Biochemist: The target is a putative glycosyl transferase from Euphorbiaceae: MAASIPFISALFLLTLISQGHCQCDNVSNFIISQSQTGQKIANKTEWNVTIKNDCLCTRGEIKLDCTGFQNAENTDPSVLKVIGNECLINNGGVLHGFESFSFTYAWYTQFQFKAKDSSVECS

The starting nanobody, numbered sequentially along its chain, is: EVQLVESGGGVVQPGGSLRLSCVASRIIFSLRNIAWYRQTPGNQRDWLATILPGGSTMYADSVKGRFTVSRDNAKNTVYLQMNSLRPEDTALYYCRDSFTVYWGQGTLVTVSS

Predicted structure:
Amino acid sequence: MAASIPFISALFLLTLISQGHCQCDNVSNFIISQSQTGQKIANKTEWNVTIKNDCLCTRGEIKLDCTGFQNAENTDPSVLKVIGNECLINNGGVLHGFESFSFTYAWYTQFQFKAKDSSVECS
Amino acid sequence: EVQLVESGGGVVQPGGSLRLSCVASRIIFSLRNIAWYRQTPGNQRDWLATILPGGSTMYADSVKGRFTVSRDNAKNTVYLQMNSLRPEDTALYYCRDSFTVYWGQGTLVTVSS
């Protein structure tokens, strides 16, 4: 029964809750949205993907989980570069607080991107 | 807000040259990747070339060796030098950074004899 040390656990939980409300971490606060551009590439739908940094802190080296990602167009590699199962955004460059970044791809089905890593700079 | 404006298009003969300009306003131009695209009627925009903030360049295979991208940060301008032009290079040419969700009007290049 671990009831004898509730104070330490509560203090640790409060610091975690406070950090989660006030600041983003390496994967949080990315808003990823997609819309069809209306174009087709070899009968594959083209999608415009917008990634918003919904955090005051600057984010860099942003990586998405791209496991299973396929793309039929020549997307600008400085915008989206596939490295193994990851995609590097903006050639590792930064998104300042609340900035948005966009790229396109084309495939038979919509791919669901998830943030996988970033650097976070809040100063 | 951010505005990129293309210019320098025109009519040239096959084998000729043109230099396009992309002028930026209201951005920290030296910190942006700037890319050139082109579009023919009924087709998607094709990526052609990108110049990074440090001056490194990337090219699509279709234009490598014929097109050169360069930047002049003092003038907030990126150039696309197009040499050995072919009729298939006829298109509307655009510049863009990835922070801009909209395309400008572009500049028309026509390569015909």

Structural biologist: Every structure and binding outcome here is computed by a prediction model, and none is measured in an assay.

Biochemist: Does the first swap, T50R in CDR2, weaken the interaction?

Structural biologist: Yes, it is predicted to. The binder's Thr50 hydrogen-bonds to the target's Asp76, while arginine leaves no reliable pose. Its charge complements aspartate, but it is probably too long. The starting design remains our best so far, the parent sequence.

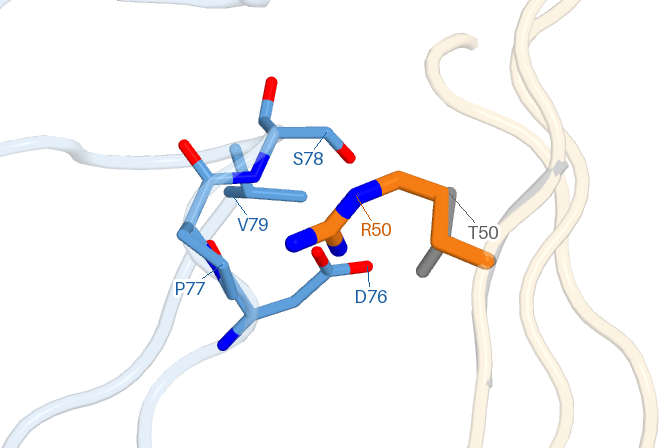
T50R overlaid on the parent's pose near target Asp76 to Val79, with the old side chain gray, the new one orange and target residues blue. Each close-up shows one of several predicted models, with close polar atoms joined by dashes; the discussion ignores those that don't recur across predictions.

Biochemist: How would you classify V101G in CDR3?

Structural biologist: Enhancing, by prediction, so it joins the parent sequence. Valine only grazes the target's Ser102, and glycine makes no lasting contact. The binder's Phe99 gains packing against target Asn90, while its Asn33 and Ser98 lose hydrogen bonds. Flexibility may let the loop resettle.

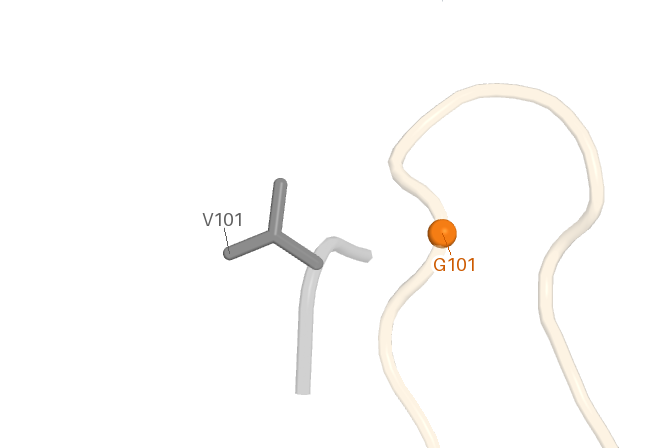
V101G, with the old binder overlaid on the new pose and no target residue close enough to show.

Biochemist: Could A35V in CDR1 boost binding?

Structural biologist: No, predicted binding drops sharply, and we keep alanine. It just brushes the target's Asp76, and with valine the model cannot place the binder confidently. A branched side chain may not fit.

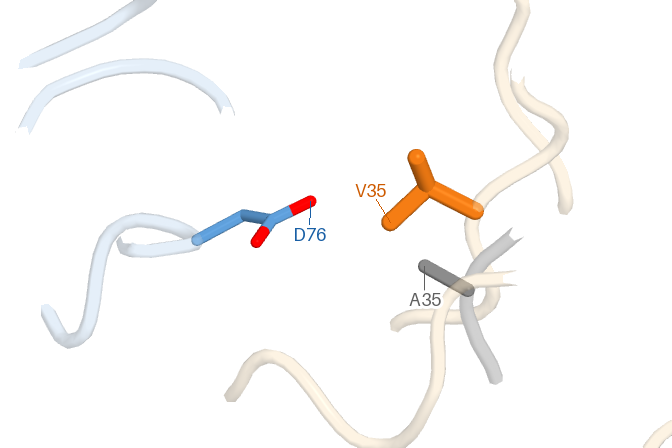
A35V beside target Asp76.

Biochemist: Does S98E in CDR3 weaken the interaction?

Structural biologist: Yes, greatly, the model says, so it is discarded. Serine lightly touches the target's Asp76, Ser78, Val79 and Phe101. Glutamate gives no dependable pose, plausibly because it brings bulk and negative charge near Asp76.

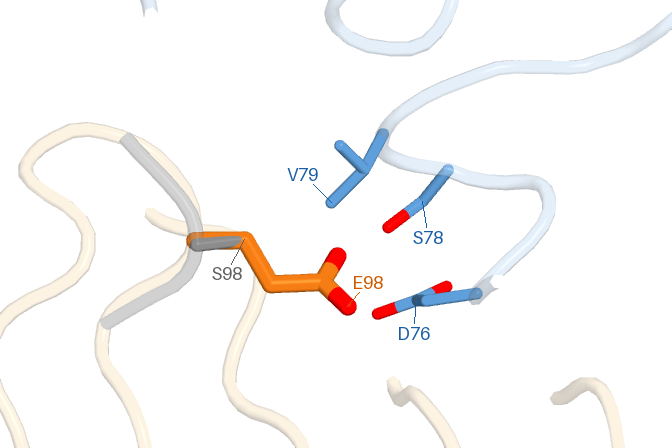
S98E overlaid on the parent's pose near target Asp76, Ser78 and Val79.

Biochemist: And where does S98G fall?

Structural biologist: It is predicted to enhance binding, and we carry it forward. Glycine retains only light contact with the target's Val79 and Phe101, but the binder's framework Gln44 gains hydrogen bonds to the backbone of target Ala72 and Asn74. Removing the side chain may let the nanobody seat better.

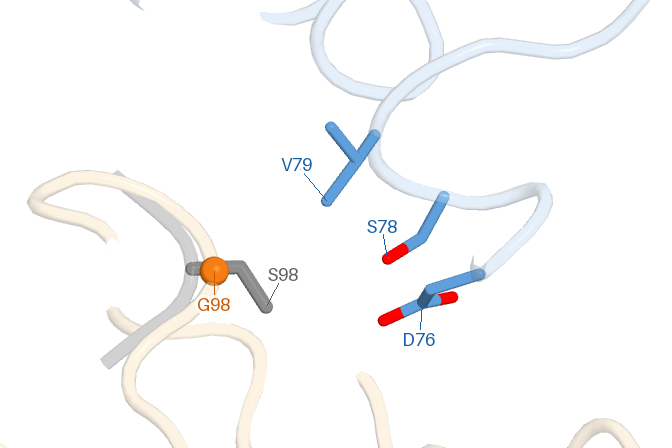
S98G near target Asp76, Ser78 and Val79.

Biochemist: Could A35G/T50I/L52I improve binding?

Structural biologist: No, it is expected to bind far worse, with no trustworthy pose, and the parent stands. Isoleucine cannot replace Thr50's hydrogen bond to the target's Asp76. However, the binder's Ala35 also skims Asp76, and its Leu52 skims target Ser78 and Asn91, so blame is uncertain.

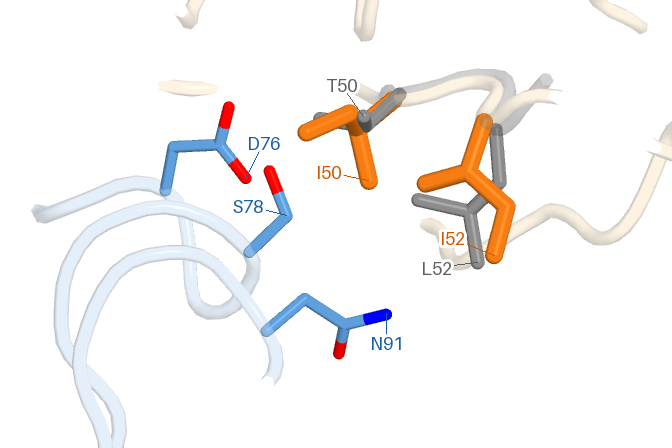
T50I and L52I overlaid on the parent's pose near target Asp76, Ser78 and Asn91.

Biochemist: Does P53T/G54D in CDR2 loosen the complex?

Structural biologist: No, the modelled interaction tightens, and both swaps stay. Neither position holds a steady target contact before or after, and the binder's Asn33 loses a hydrogen bond to target Ser78. The contacts don't explain this gain.

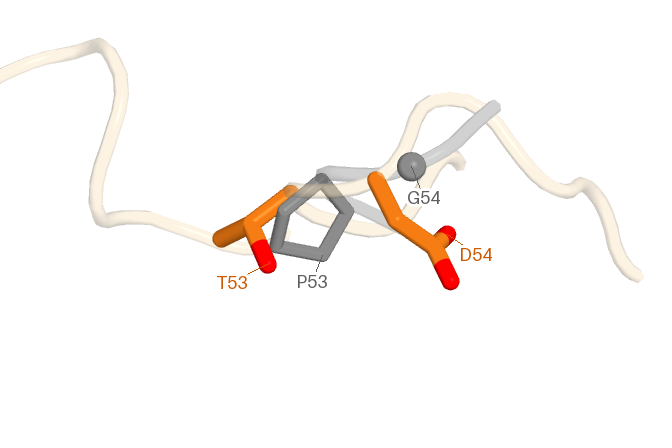
P53T and G54D, with no target residue close enough to show.

Biochemist: Is T100N in CDR3 enhancing, neutral or detrimental?

Structural biologist: Neutral in the prediction. Neither threonine nor asparagine engages the target consistently, and the parent sequence is unchanged.

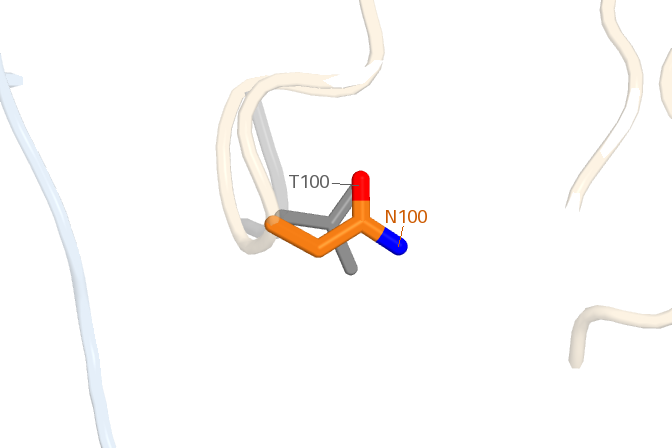
T100N, with no target residue within drawing range.

Biochemist: Could F29V/I34M/T100N strengthen binding?

Structural biologist: Yes, the model suggests so, and this becomes the parent sequence. The binder's Asn100 now hydrogen-bonds to the backbone of target Ser100. Its Gln44 gains packing on target Glu73, and its Phe99 on target Asn90 and Glu99. Positions 29 and 34 make no steady contact either way, yet T100N alone is neutral, so one or both CDR1 swaps probably help indirectly.

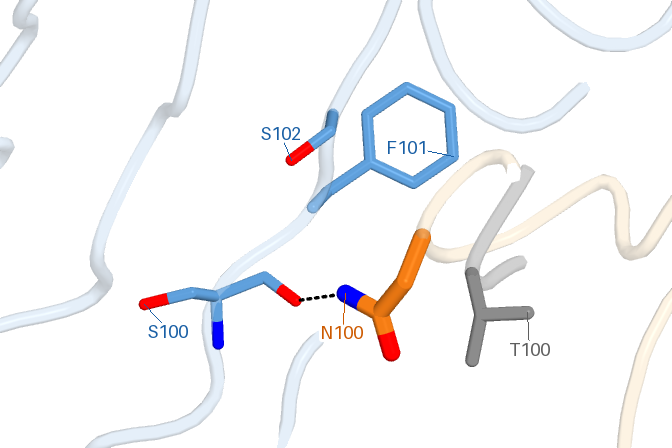
T100N beside target Ser100, Phe101 and Ser102.

Biochemist: Does A35M weaken the interaction?

Structural biologist: Yes, severely in the prediction, so we drop it. Alanine's light touch on the target's Asp76 gives way to an uncertain pose. Flexible methionine fares like branched valine, suggesting that space is the limit.

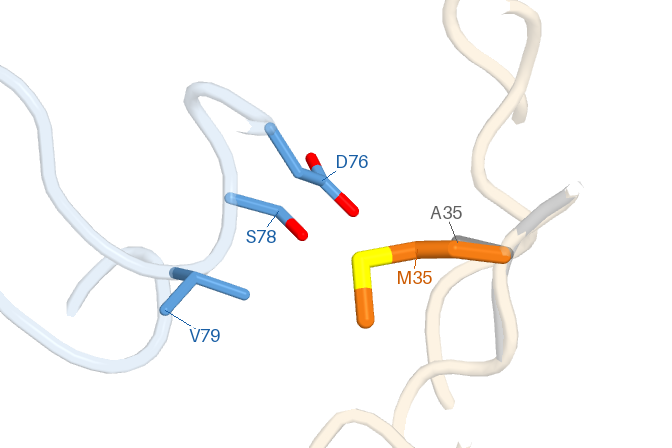
A35M overlaid on the parent's pose near target Asp76, Ser78 and Val79.

Biochemist: How do you rate R96T/F99T in CDR3?

Structural biologist: Strongly detrimental as computed, with no reliable pose, so neither is kept. The binder's Arg96 only grazes target Thr104. Its Phe99, though, packs against target Asn90, Leu95, Glu99, Ser100 and Phe101, and pairs backbones with Ser102. Threonine probably cannot cover that patch, although this step doesn't separate the swaps.

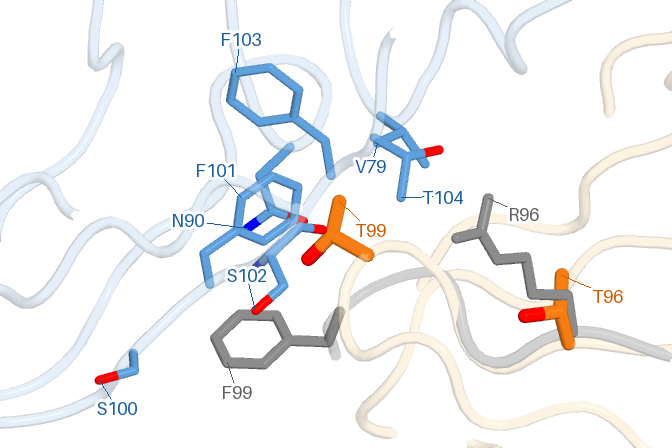
R96T/F99T overlaid on the parent's pose near target Val79, Asn90 and Ser100 to Thr104.

Biochemist: Could L52Q in CDR2 boost binding?

Structural biologist: No, predicted binding falls steeply, and leucine stays. It brushes the target's Ser78 and Asn91, whereas glutamine hydrogen-bonds to Asn91. The binder's Asn33 and Arg45 also gain polar contacts, but its Trp47 loses a hydrogen bond to target Asp76, and its Gln44 lets go of target Asn74. The new bonds seem to come with a less favorable seating.

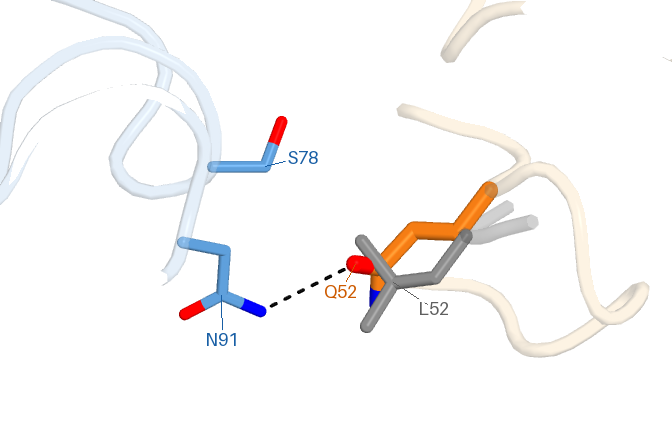
L52Q beside target Ser78 and Asn91.

Biochemist: Does R96K/F99W weaken the interaction?

Structural biologist: Yes, the predicted loss is large, and the parent stands. Lysine loses arginine's slight contact with target Thr104, and tryptophan retains only target Phe101 among phenylalanine's partners. The binder's Tyr37 and Asn100 lose hydrogen bonds too. The larger ring may fit poorly, though lysine could contribute.

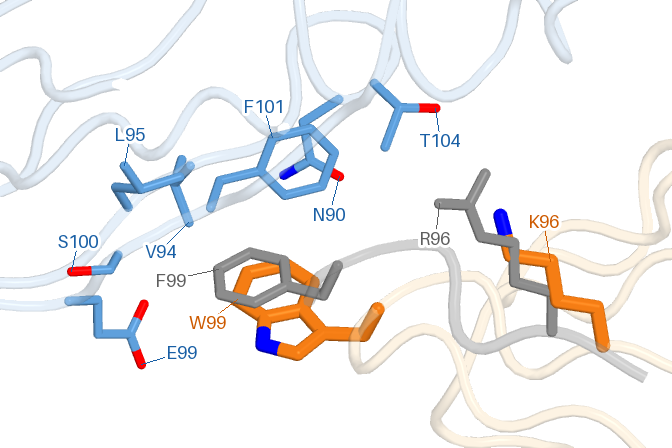
R96K/F99W near target Asn90, Leu95, Glu99, Phe101 and Thr104.

Biochemist: How would you classify T50R on the current parent?

Structural biologist: Highly detrimental by prediction, so threonine stays. Again its hydrogen bond to target Asp76 gives way to an unresolved pose, which fits a site needing something short.

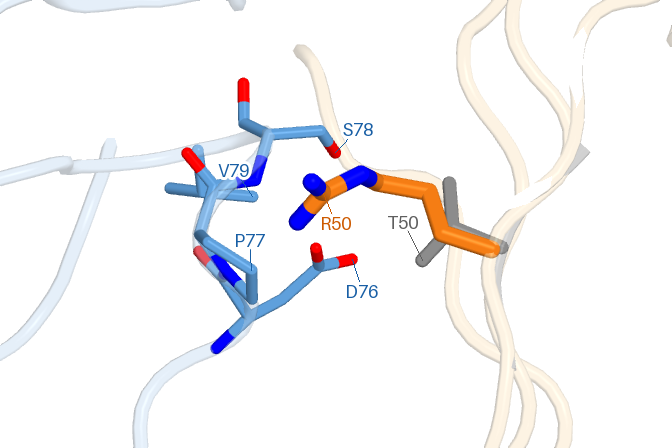
T50R overlaid on the current parent's pose near target Asp76 to Val79.

Biochemist: Could F99P/N100D improve binding?

Structural biologist: No, modelled binding is much weaker, and we discard both. Proline packs only on target Phe101 and, lacking an amide hydrogen, loses the backbone pairing with target Ser102. Aspartate loses asparagine's bond to target Ser100, perhaps because it cannot donate one. The binder's Gln44 also releases target Ala72 and Asn74.

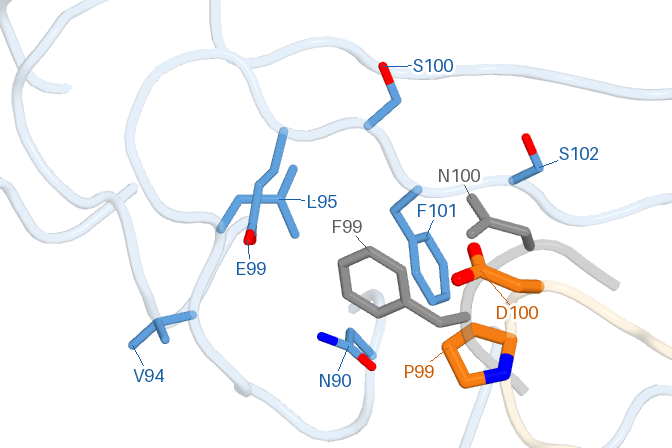
F99P/N100D near target Asn90, Leu95 and Glu99 to Ser102.

Biochemist: Does M58I/G98Y weaken the interaction?

Structural biologist: Yes, it is predicted to be far weaker, and the parent stays. Tyrosine outdoes glycine locally, packing on target Asp76, Val79 and Phe101 and hydrogen-bonding to Asp76 and Ser102. But isoleucine only skims target Pro77, where methionine packs, and the binder's Tyr37 and Gln44 lose bonds to the target backbone. Added bulk may displace the framework, though either swap could be responsible.

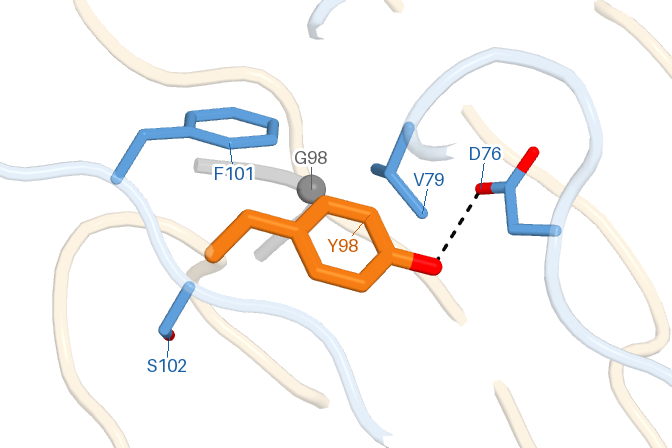
G98Y among target Asp76, Val79, Phe101 and Ser102.

Biochemist: Where does V29L/R32H/G98S fall?

Structural biologist: Detrimental in the model, so it isn't kept. The CDR1 positions have no steady target contact before or after. Serine adds faint contacts with target Asp76 and Ser102, while the binder's Tyr37, Phe99 and Asn100 lose hydrogen bonds to the target backbone. That fits the earlier preference for glycine without isolating it.

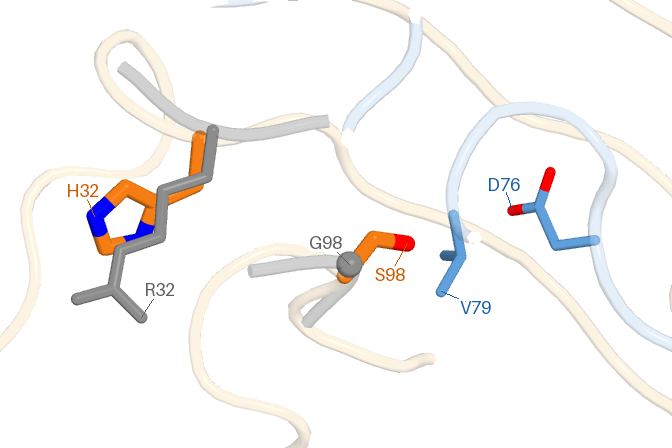
G98S and R32H, shown with target Asp76 and Val79.

Biochemist: Could G98T/N100R boost binding?

Structural biologist: No, it is expected to reduce binding, and the parent stands. Threonine packs on target Val79, which glycine only brushes, but arginine trades asparagine's bond to target Ser100 for a glancing contact with Glu99. The binder's Tyr37 and Gln44 again lose bonds to the target backbone, and either swap may be the cause.

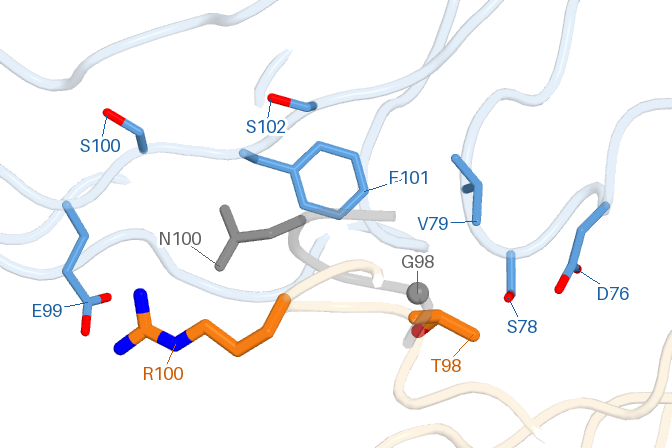
G98T/N100R near target Asp76, Ser78, Val79 and Glu99 to Ser102.

Biochemist: Which design is best overall?

Structural biologist: The one carrying F29V/I34M/P53T/G54D/S98G/T100N/V101G, with a confidently modelled interface and far better predicted binding than the start: EVQLVESGGGVVQPGGSLRLSCVASRIIVSLRNMAWYRQTPGNQRDWLATILTDGSTMYADSVKGRFTVSRDNAKNTVYLQMNSLRPEDTALYYCRDGFNGYWGQGTLVTVSS

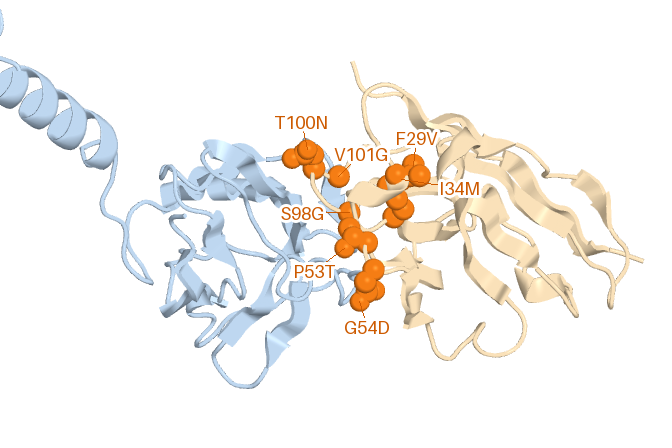
The final complex, with the target pale blue, the binder pale orange and side chains that differ from the start as orange spheres.

Biochemist: So what does this target want from a binder?

Structural biologist: The predictions favor holding two patches together. On the target's Ala72 to Pro77 loop, they favor hydrogen-bonding side chains: the binder's Tyr37, Trp47 and short Thr50 engage target Asp76, its Gln44 binds the backbone of target Ala72 and Asn74, and its Asp46 binds Asn74. The binder's Trp47 and Met58 add packing on target Pro77.

At the target's Glu99 to Ser102 strand, they favor phenylalanine at binder position 99, covering target Leu95 and Phe101 and pairing backbones with Ser102, with a donor such as asparagine at binder position 100. They also favor glycine at binder positions 98 and 101, alanine at 35 and leucine at 52.

They argue against extra bulk at binder positions 35, 50 and 98, acidic residues facing target Asp76, and new local contacts that cost the framework its hydrogen bonds.